The site on this target, a resolvase/invertase-type recombinase catalytic domain-containing protein from Lysobacter, poses a problem of mixed chemistry. Its helices present greasy leucines and phenylalanines beside glutamines and positively charged side chains, so a binder must cover the nonpolar surface without stranding polar groups. All structures and binding changes here are computed predictions, not observations.

Target sequence: MSAIREPLRVAVYCHTFSEDRDEVGFQRKVIMRTLERCTDPFPIITLYTDDGFCPDTQVRPDFQRMLLDAANGYLDCIAFCGWDHLSGVEKSRQMLSRFLKKHEVLPLECRVLEAVLVRLAA

Starting minibinder: VLEYAVLRRDDDDDDDDDDALLFATPTPLPDGSYLVDPVLIYDGNLYQNSAIIPPGETGRATFDPEGERFTVTVRVRDQ

The two are predicted to dock like this:
């Protein structure tokens, strides 16, 4: 047996347009639930949060740090609740996608609706 | 706070290539100046530089990705 499964290194990116700690917590729970369903073994998590920042601006402290970590080969995947949290501009989404692909980082969009249904069943 | 960060490219009348993404988060320092570590994403690669800029002043950083020349002009002001 030559295969060794190591956990993926996943950046969990949470972002809000206005400062809102409860929304950040909710996004993190949604993403964690998706990762629990989609990965085996469970990944190594690094948290990145931009609470109250506008996408497509030049000041996004944790987003900037996350892109640097991706370029340095520290990440296998970035997980977020929607592409609108990364960018609302198609050209910027294309540039981000090219960057992530070149560094072998998978963008994973985690849908909020599925996490809500799971929570109601508890 | 970042007042502006302007990216300029030395272009030889070419069509604009794919645009670059610029990030320029300012970090306040104890002496009242700001550390700015601009990050440029161009053609799938990440480039970074560093500058310490007093508030109300302008700093410049240069990136040379793949033989292209980019100049970033950054100004920060106190909140």
């Amino acid at each position: 047996m030559s295969a060794i499964r190591e956990p993926l290194r996943v950046a969990v990116y949470c972002h809000t347009f206005s400062e809102d700690r409860d929304e950040v917590g909710f996004q993190r729970k949604v993403i964690m639930r998706t990762l629990e369903r989609c990965t085996d073994p469970f990944p190594i998590i690094t948290l990145y949060t931009d609470d109250g920042f506008c996408p497509d601006t030049q000041v996004r402290p944790d987003f900037q740090r996350m892109l640097l970590d991706a370029a340095n080969g520290y990440l296998d995947c970035i997980a977020f609740c929607g592409w609108d949290h990364l960018s609302g501009v198609e050209k910027s989404r294309q540039m981000l996608s090219r960057f992530l692909k070149k560094h072998e980082v998978l963008p994973l969009e985690c849908r909020v609706l599925e996490a809500v249904l799971v929570r109601l069943a508890a | 706070v970042l007042e502006y960060a302007v990216l300029r490219r030395d272009d030889d009348d070419d069509d604009d290539d794919d645009d670059a993404l610029l990030f320029a988060t300012p970090t306040p320092l104890p002496d009242g100046s700001y550390l700015v570590d601009p990050v440029l994403i161009y053609d799938g690669n990440l480039y970074q530089n560093s500058a310490i800029i007093p508030p109300g002043e302008t700093g410049r950083a240069t990136f040379d990705p793949e033989g292209e020349r980019f100049t970033v002009t950054v100004r920060v002001r106190d909140q």

The binder meets the site mainly with its strands. Below, residues numbered 50 or lower are the binder's and higher ones are the target's. Each mutant is made from, and compared with, the best design so far.

Q: Is binding preserved in the Leu21Gln, Leu22Asn mutant?

A: No, it is predicted to fall sharply, and no reliable complex emerges. Leu21, on the second strand, rests against target Ser92, Met95 and Leu96, while Leu22 only grazes Gln58. A polar amide probably suits Leu21's largely greasy patch poorly.

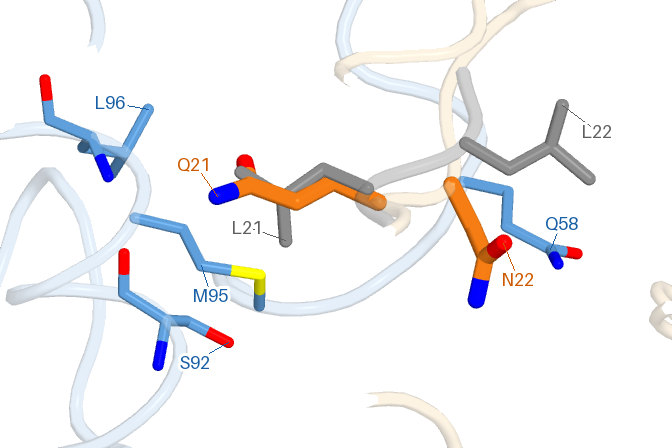
Leu21Gln and Leu22Asn overlaid on the earlier pose near Gln58, Ser92, Met95 and Leu96, with old side chains gray, new ones orange and target residues blue. In every panel, a dashed line is a polar contact in that particular model; the text goes by what most predictions agree on, which may be fewer bonds.

Q: Is Phe23Leu, Ala24Pro, Pro26Gln worth synthesizing for tighter binding?

A: No, predicted binding is far worse, with no dependable pose. Phe23 ordinarily covers target Phe63, Gln64 and Leu67, Ala24 pairs its backbone with Gln58, and Pro26 touches Val59. Leucine covers less, and proline, lacking a backbone NH, may disrupt the strand.

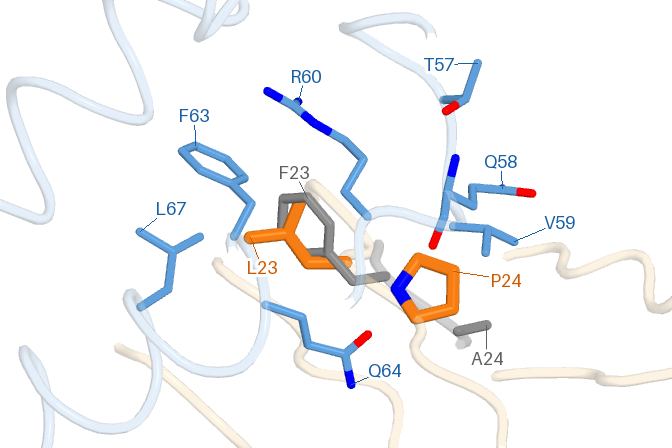
Phe23Leu and Ala24Pro overlaid on the earlier pose near Gln58, Phe63 and Leu67.

Q: Leu22Phe, Asp37Gln, Ser50Pro would impair recognition. True?

A: True, severely so in the model. Phe22 now leans on target Gln58, Gln37 keeps the backbone hydrogen bond to Gln64, and position 50 stays clear. Gly44 gains a backbone bond to His103 as Ala5 loses one to Gln58. These exchanges hardly explain the drop.

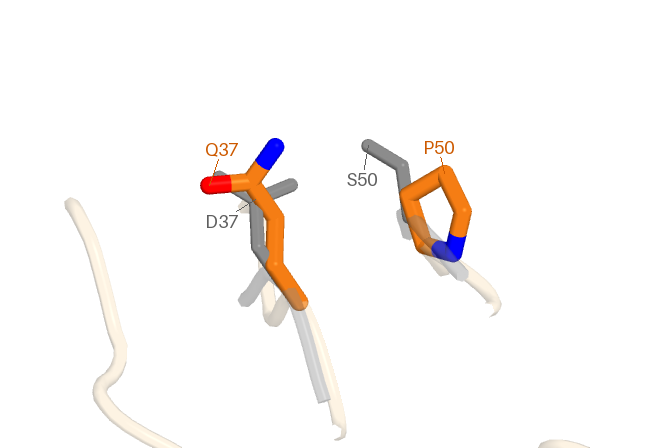
Asp37Gln and Ser50Pro, with no target residue close enough to draw.

Q: Does Asn45Leu, Leu46Tyr help or hurt?

A: It hurts predicted binding greatly. On the fourth strand, Leu45 still touches target Lys102 but cannot make asparagine's hydrogen bond. Leu46 fits among Leu67, Leu68, Ala71 and Phe99, whereas tyrosine keeps only Leu68 and Ala71, perhaps being too bulky. Asp43's salt bridge to Arg98 also goes.

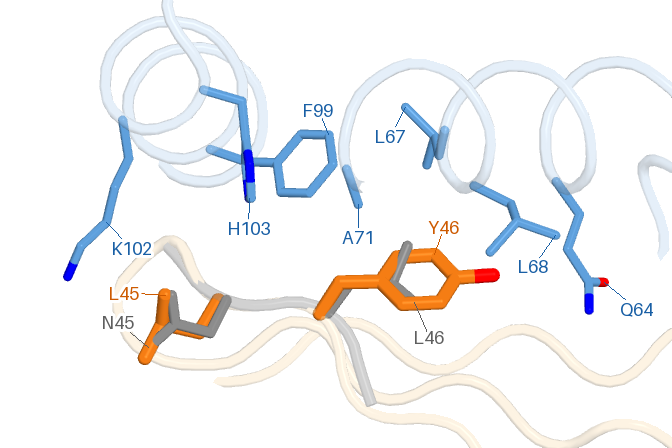
Leu46Tyr and Asn45Leu beside Leu67, Leu68, Ala71, Phe99 and Lys102.

Q: Does binding survive Asp37Thr, Gly44Ile?

A: It is predicted to be greatly reduced. Thr37 retains the backbone bond to target Gln64, and Ile44 presses on Arg98 and Lys102, which glycine only brushes. More contact need not help: the loop may depend on glycine's flexibility.

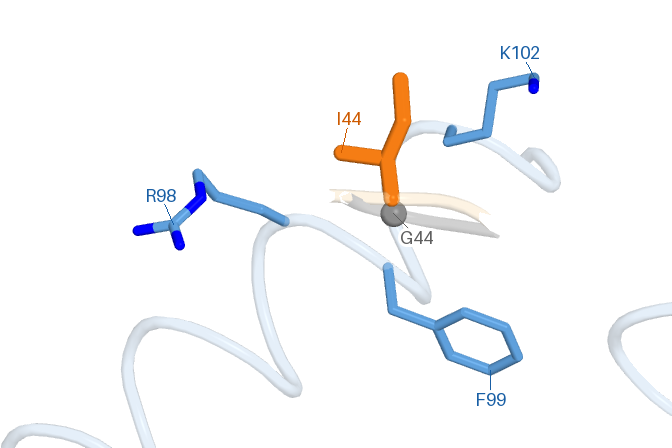
Gly44Ile beside Arg98, Phe99 and Lys102.

Q: Is Leu2Met, Leu46Asn worth making?

A: No, it is expected to bind far worse, and its placement is uncertain. The mutations replace the first strand's contact with target Val59 and the leucine in the Leu67, Leu68, Ala71 and Phe99 pocket. Asparagine is probably too short and polar there.

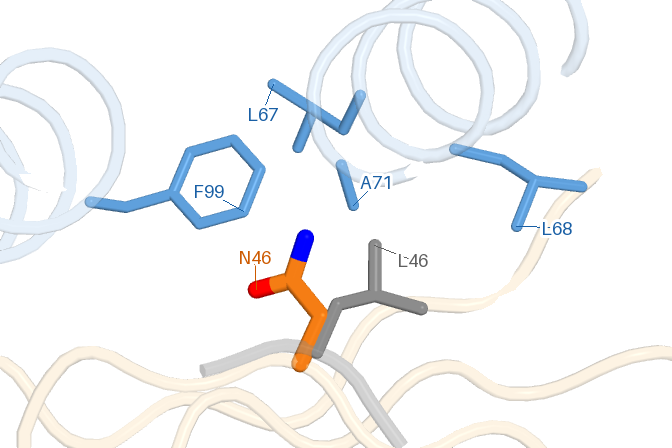
Leu46Asn overlaid on the earlier pose near Leu67, Leu68, Ala71 and Phe99.

Q: Asp17Val, Phe23Tyr, Ser33Thr would impair recognition. True?

A: Not true; predicted recognition improves, and all three mutations carry forward. Tyr23 keeps the ring's contacts with target Phe63, Gln64 and Leu67 and adds Arg60, plausibly suiting a greasy patch with a polar rim. Thr25 gains a hydrogen bond to Arg60's backbone, and Asp18 takes over Asp19's salt bridge to Lys91. Positions 17 and 33 make no lasting contact before or after, but no mutation can be credited alone.

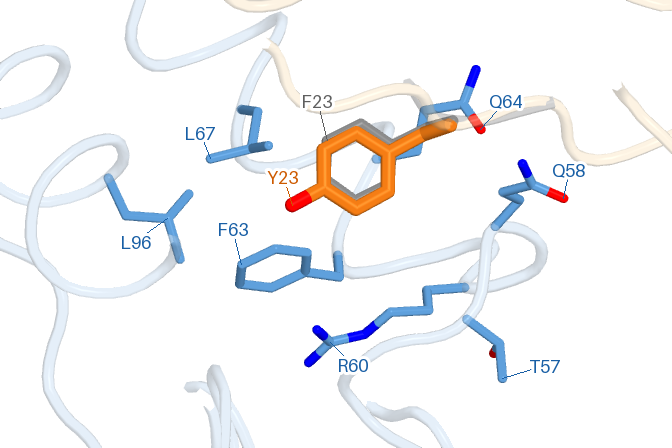
Phe23Tyr among Arg60, Phe63, Gln64 and Leu67.

Q: Does Leu2His, Tyr23Lys, Leu46Ala help or hurt?

A: It hurts badly in the prediction, leaving no trustworthy pose. Three side chains that cover the target become polar, charged or tiny. Lysine probably sits poorly by Phe63 and Leu67, and alanine would leave Leu46's pocket underfilled.

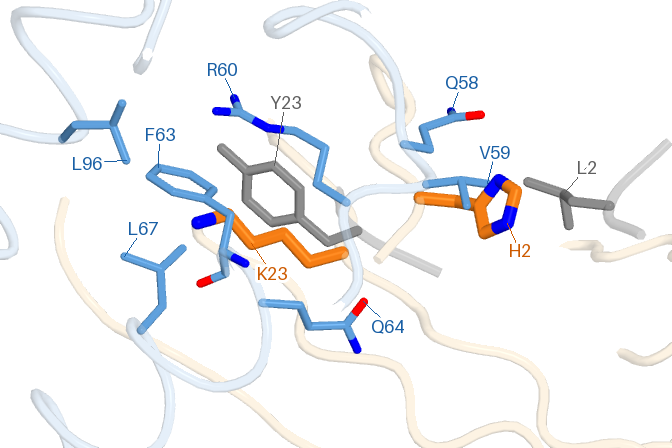
Tyr23Lys and Leu2His overlaid on the earlier pose near Val59, Phe63 and Leu67.

Q: Is binding preserved with Tyr23Gln, Leu46Tyr?

A: No, modelled binding drops steeply and the pose is unresolved. Both original side chains touch target Leu67. The new ring at 46 evidently does not make up for the one removed at 23.

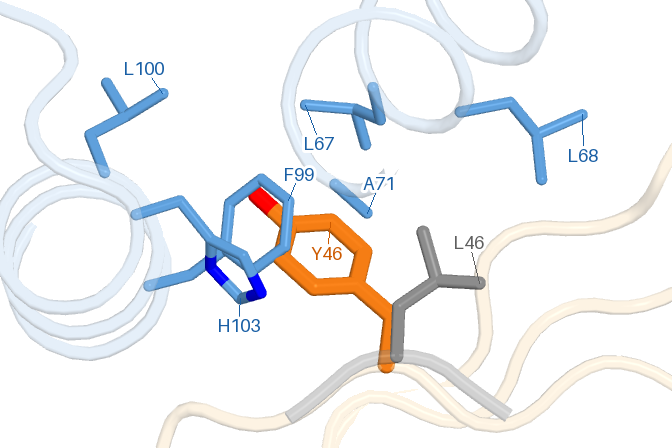
Leu46Tyr overlaid on the earlier pose near Leu67, Leu68, Ala71 and Phe99.

Q: Is Leu2Ile, Ile41Leu worth synthesizing?

A: No, predicted binding is much weaker, without a convincing complex. Leu2 touches target Val59, and Ile41, on the third strand, touches Phe99. These swaps change only branching, so shape or strand preference may matter beyond greasiness.

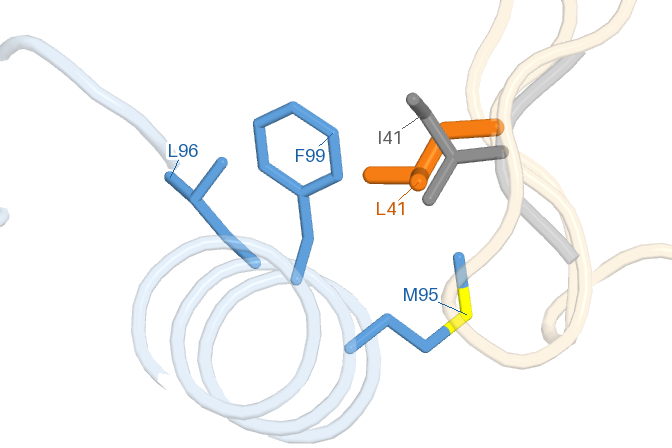
Ile41Leu near Met95, Leu96 and Phe99.

Q: Leu22Asn, Tyr23His, Gln48Leu would impair recognition. True?

A: True, the computed loss is large and no pose is reliable. Leu22's contact with target Gln58 is marginal, and Gln48 lies against Leu68. Histidine keeps a ring at 23, but one perhaps too small and polar for Phe63 and Leu67.

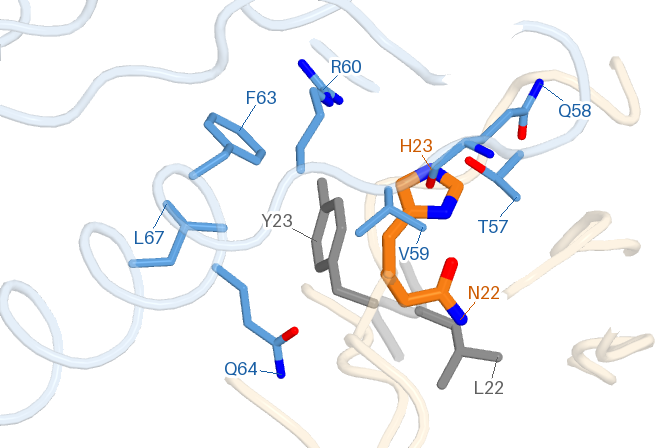
Tyr23His and Leu22Asn overlaid on the earlier pose near Gln58, Phe63 and Leu67.

Q: Does Leu2Lys, Asp18Glu, Ile41Met help or hurt?

A: It hurts predicted binding heavily. Met41 reaches target Leu67 and Leu96 as well as Phe99, but Lys2 leaves Val59 and Thr25 loses its bond to Arg60. Glu18, despite keeping the charge, loses aspartate's salt bridge and backbone bond to Lys91. The losses apparently outweigh the extra packing.

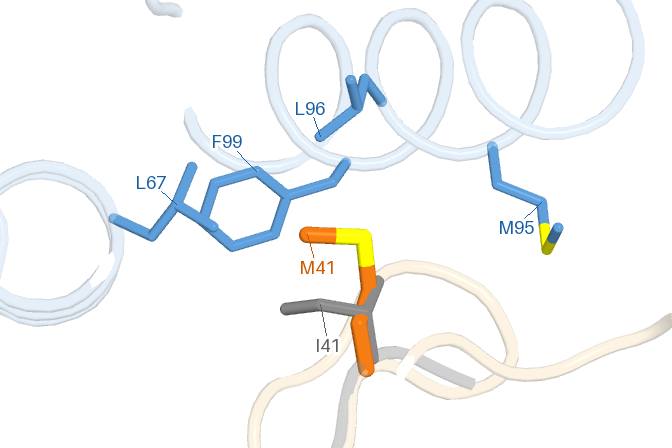
Ile41Met beside Leu67, Met95, Leu96 and Phe99.

Q: Does binding hold up with Leu2Phe, Leu22Ile, Gln48Asn?

A: No, it is predicted to weaken greatly. Ile22 settles against target Gln58 and Ala24 gains a backbone bond to Gln64. However, Phe2 loses Val59 and the shorter Asn48 scarcely reaches Leu68, suggesting that these outer contacts matter.

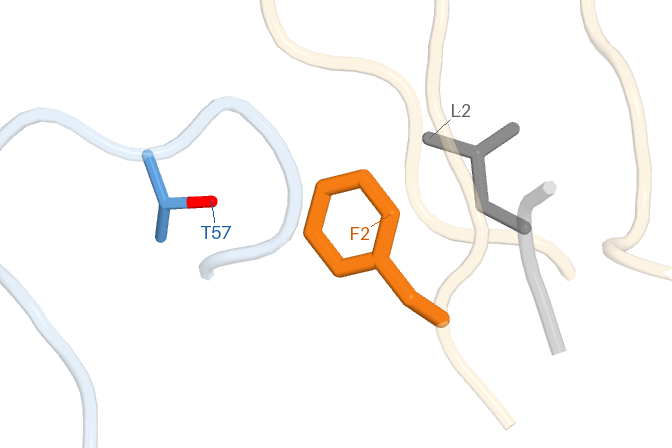
Leu2Phe near Thr57, with the old binder overlaid on the new pose.

Q: Is Asp18Arg, Tyr23Phe, Leu46Tyr worth making?

A: No, expected binding is far poorer, with no credible pose. Arginine puts a positive charge where aspartate pairs with target Lys91, and tyrosine may again crowd Leu46's pocket. Phe23 fits in the starting design, making it a less likely culprit.

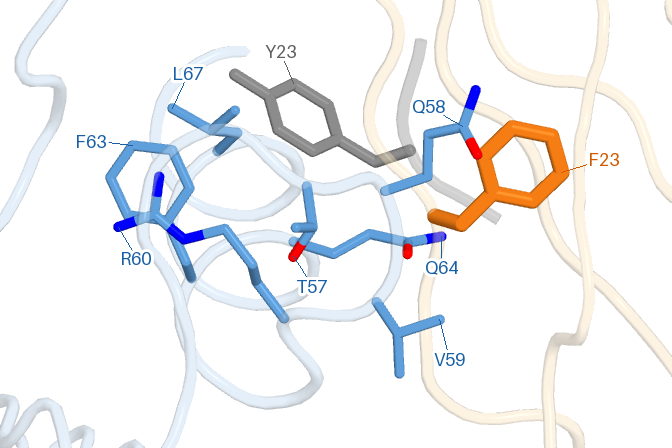
Tyr23Phe overlaid on the earlier pose near Arg60, Phe63, Gln64 and Leu67.

Q: Ile41Asp, Leu46Ile would impair recognition. True?

A: True, the model predicts severe impairment and cannot place the binder reliably. Both original side chains touch target Phe99. Burying aspartate there would probably be costly, and isoleucine may not reproduce leucine's fit.

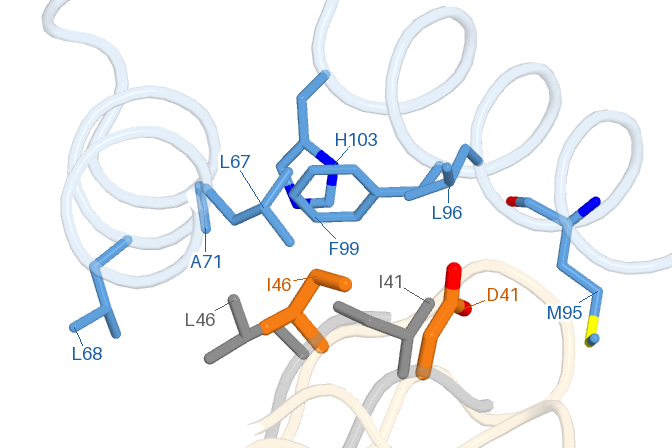
Leu46Ile and Ile41Asp overlaid on the earlier pose near Leu67, Leu96 and Phe99.

Q: Does Asp16Val, Pro38Leu help or hurt?

A: It helps predicted binding, and both mutations are kept. Position 16 remains clear of the target, and Leu38 only skims Gln64, which proline does not steadily touch. Ala24 gains a backbone bond to Gln64 and Ile41 reaches Leu67, while Thr25 loses its Arg60 bond. The benefit may be indirect, perhaps from a more regular third strand without proline.

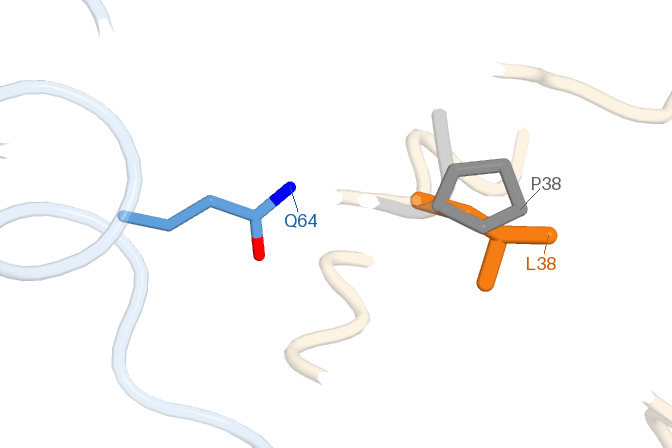
Pro38Leu beside Gln64.

Q: Is binding preserved with Leu22His, Leu38His, Gly44Ile?

A: No, predicted binding falls sharply and the pose is uncertain. All three original residues only graze the target, so contacts explain little. The binder's own shape may suffer, possibly again at the glycine loop.

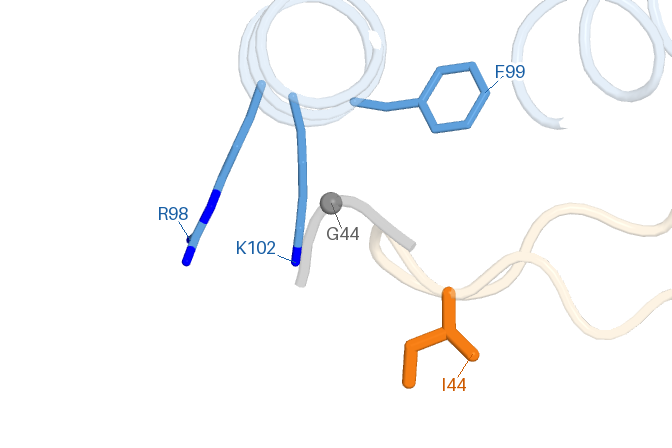
Gly44Ile overlaid on the earlier pose near Arg98, Phe99 and Lys102.

Q: Is Tyr4Glu, Thr25Val, Asp37Arg worth synthesizing?

A: No, it is predicted to bind worse. Val25 touches target Pro61 and Gln64 but loses both of threonine's hydrogen bonds to Gln64, suggesting that the hydroxyl matters. Arg37 keeps its backbone bond, position 4 stays clear, and Tyr23 picks up Gln58.

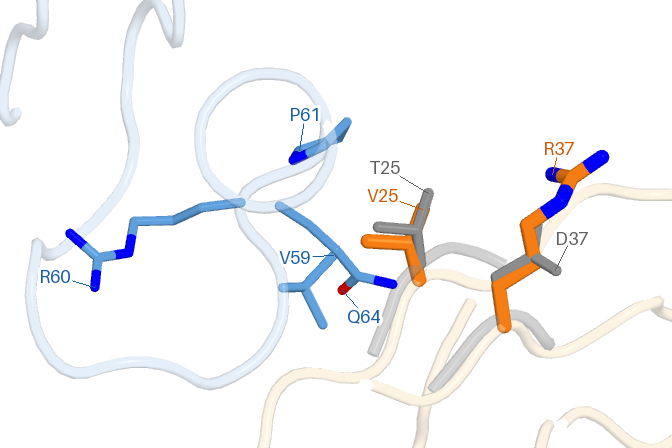
Thr25Val and Asp37Arg near Pro61 and Gln64.

Q: Asp18Asn, Ala20Leu, Asp37Ala would impair recognition. True?

A: True, according to the model. Neutral Asn18 loses the salt bridge and backbone bond to target Lys91, a plausible cause. Leu20, like alanine, only brushes Met95, and Ala37 keeps the Gln64 backbone bond. Ile41 loses Leu67, while Gly44 gains a backbone bond to His103.

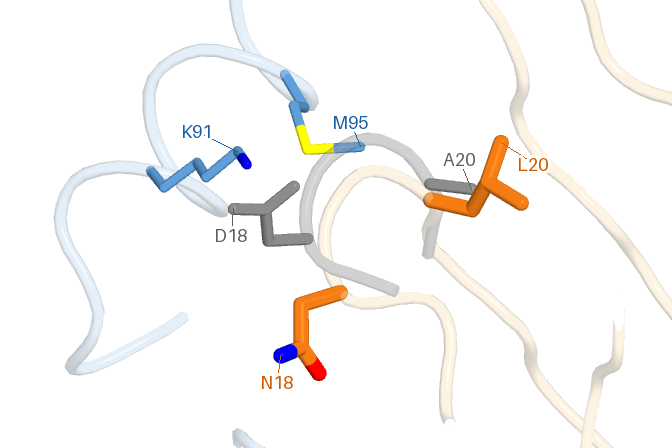
Asp18Asn and Ala20Leu near Lys91 and Met95.

The best design overall carries Asp16Val, Asp17Val, Phe23Tyr, Ser33Thr and Pro38Leu. It is predicted to bind far better than the start, with a confidently modelled interface.

Final sequence: VLEYAVLRRDDDDDDVVDDALLYATPTPLPDGTYLVDLVLIYDGNLYQNSAIIPPGETGRATFDPEGERFTVTVRVRDQ

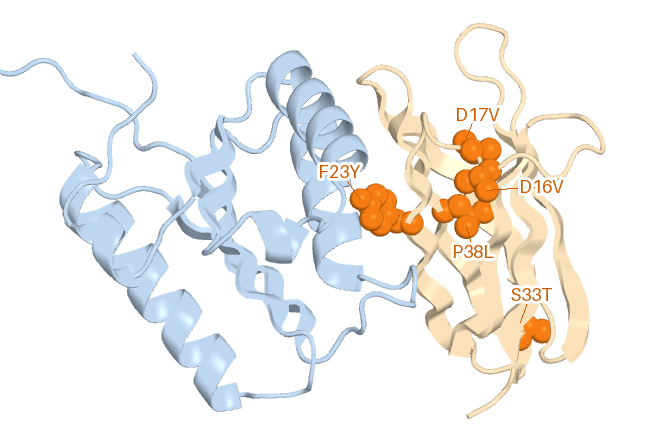
The final complex, with the target pale blue, the binder pale orange and side chains that differ from the start as orange spheres.

What does this target want? Because mutations came in groups, individual preferences remain inferences. The predictions favor a closely fitted nonpolar center: Tyr23 over target Phe63 and Leu67, Leu21 against Met95 and Leu96, Ile41 against Leu67 and Phe99, and Leu46 among Leu67, Leu68, Ala71 and Phe99. At the margins, Leu2 and Pro26 cover Val59, and Gln48 reaches Leu68.

They also favor matched polar partners. Thr25 and the backbones of residues 24 and 37 hydrogen-bond to target Gln64, Asp18 pairs with Lys91, Asp43 with Arg98, and Asn45 with Lys102. They argue against polar or charged replacements in the center, reshaping Leu2 or Leu46, adding bulk at Gly44, introducing strand prolines, and giving up Thr25's hydroxyl or the aspartate at 18.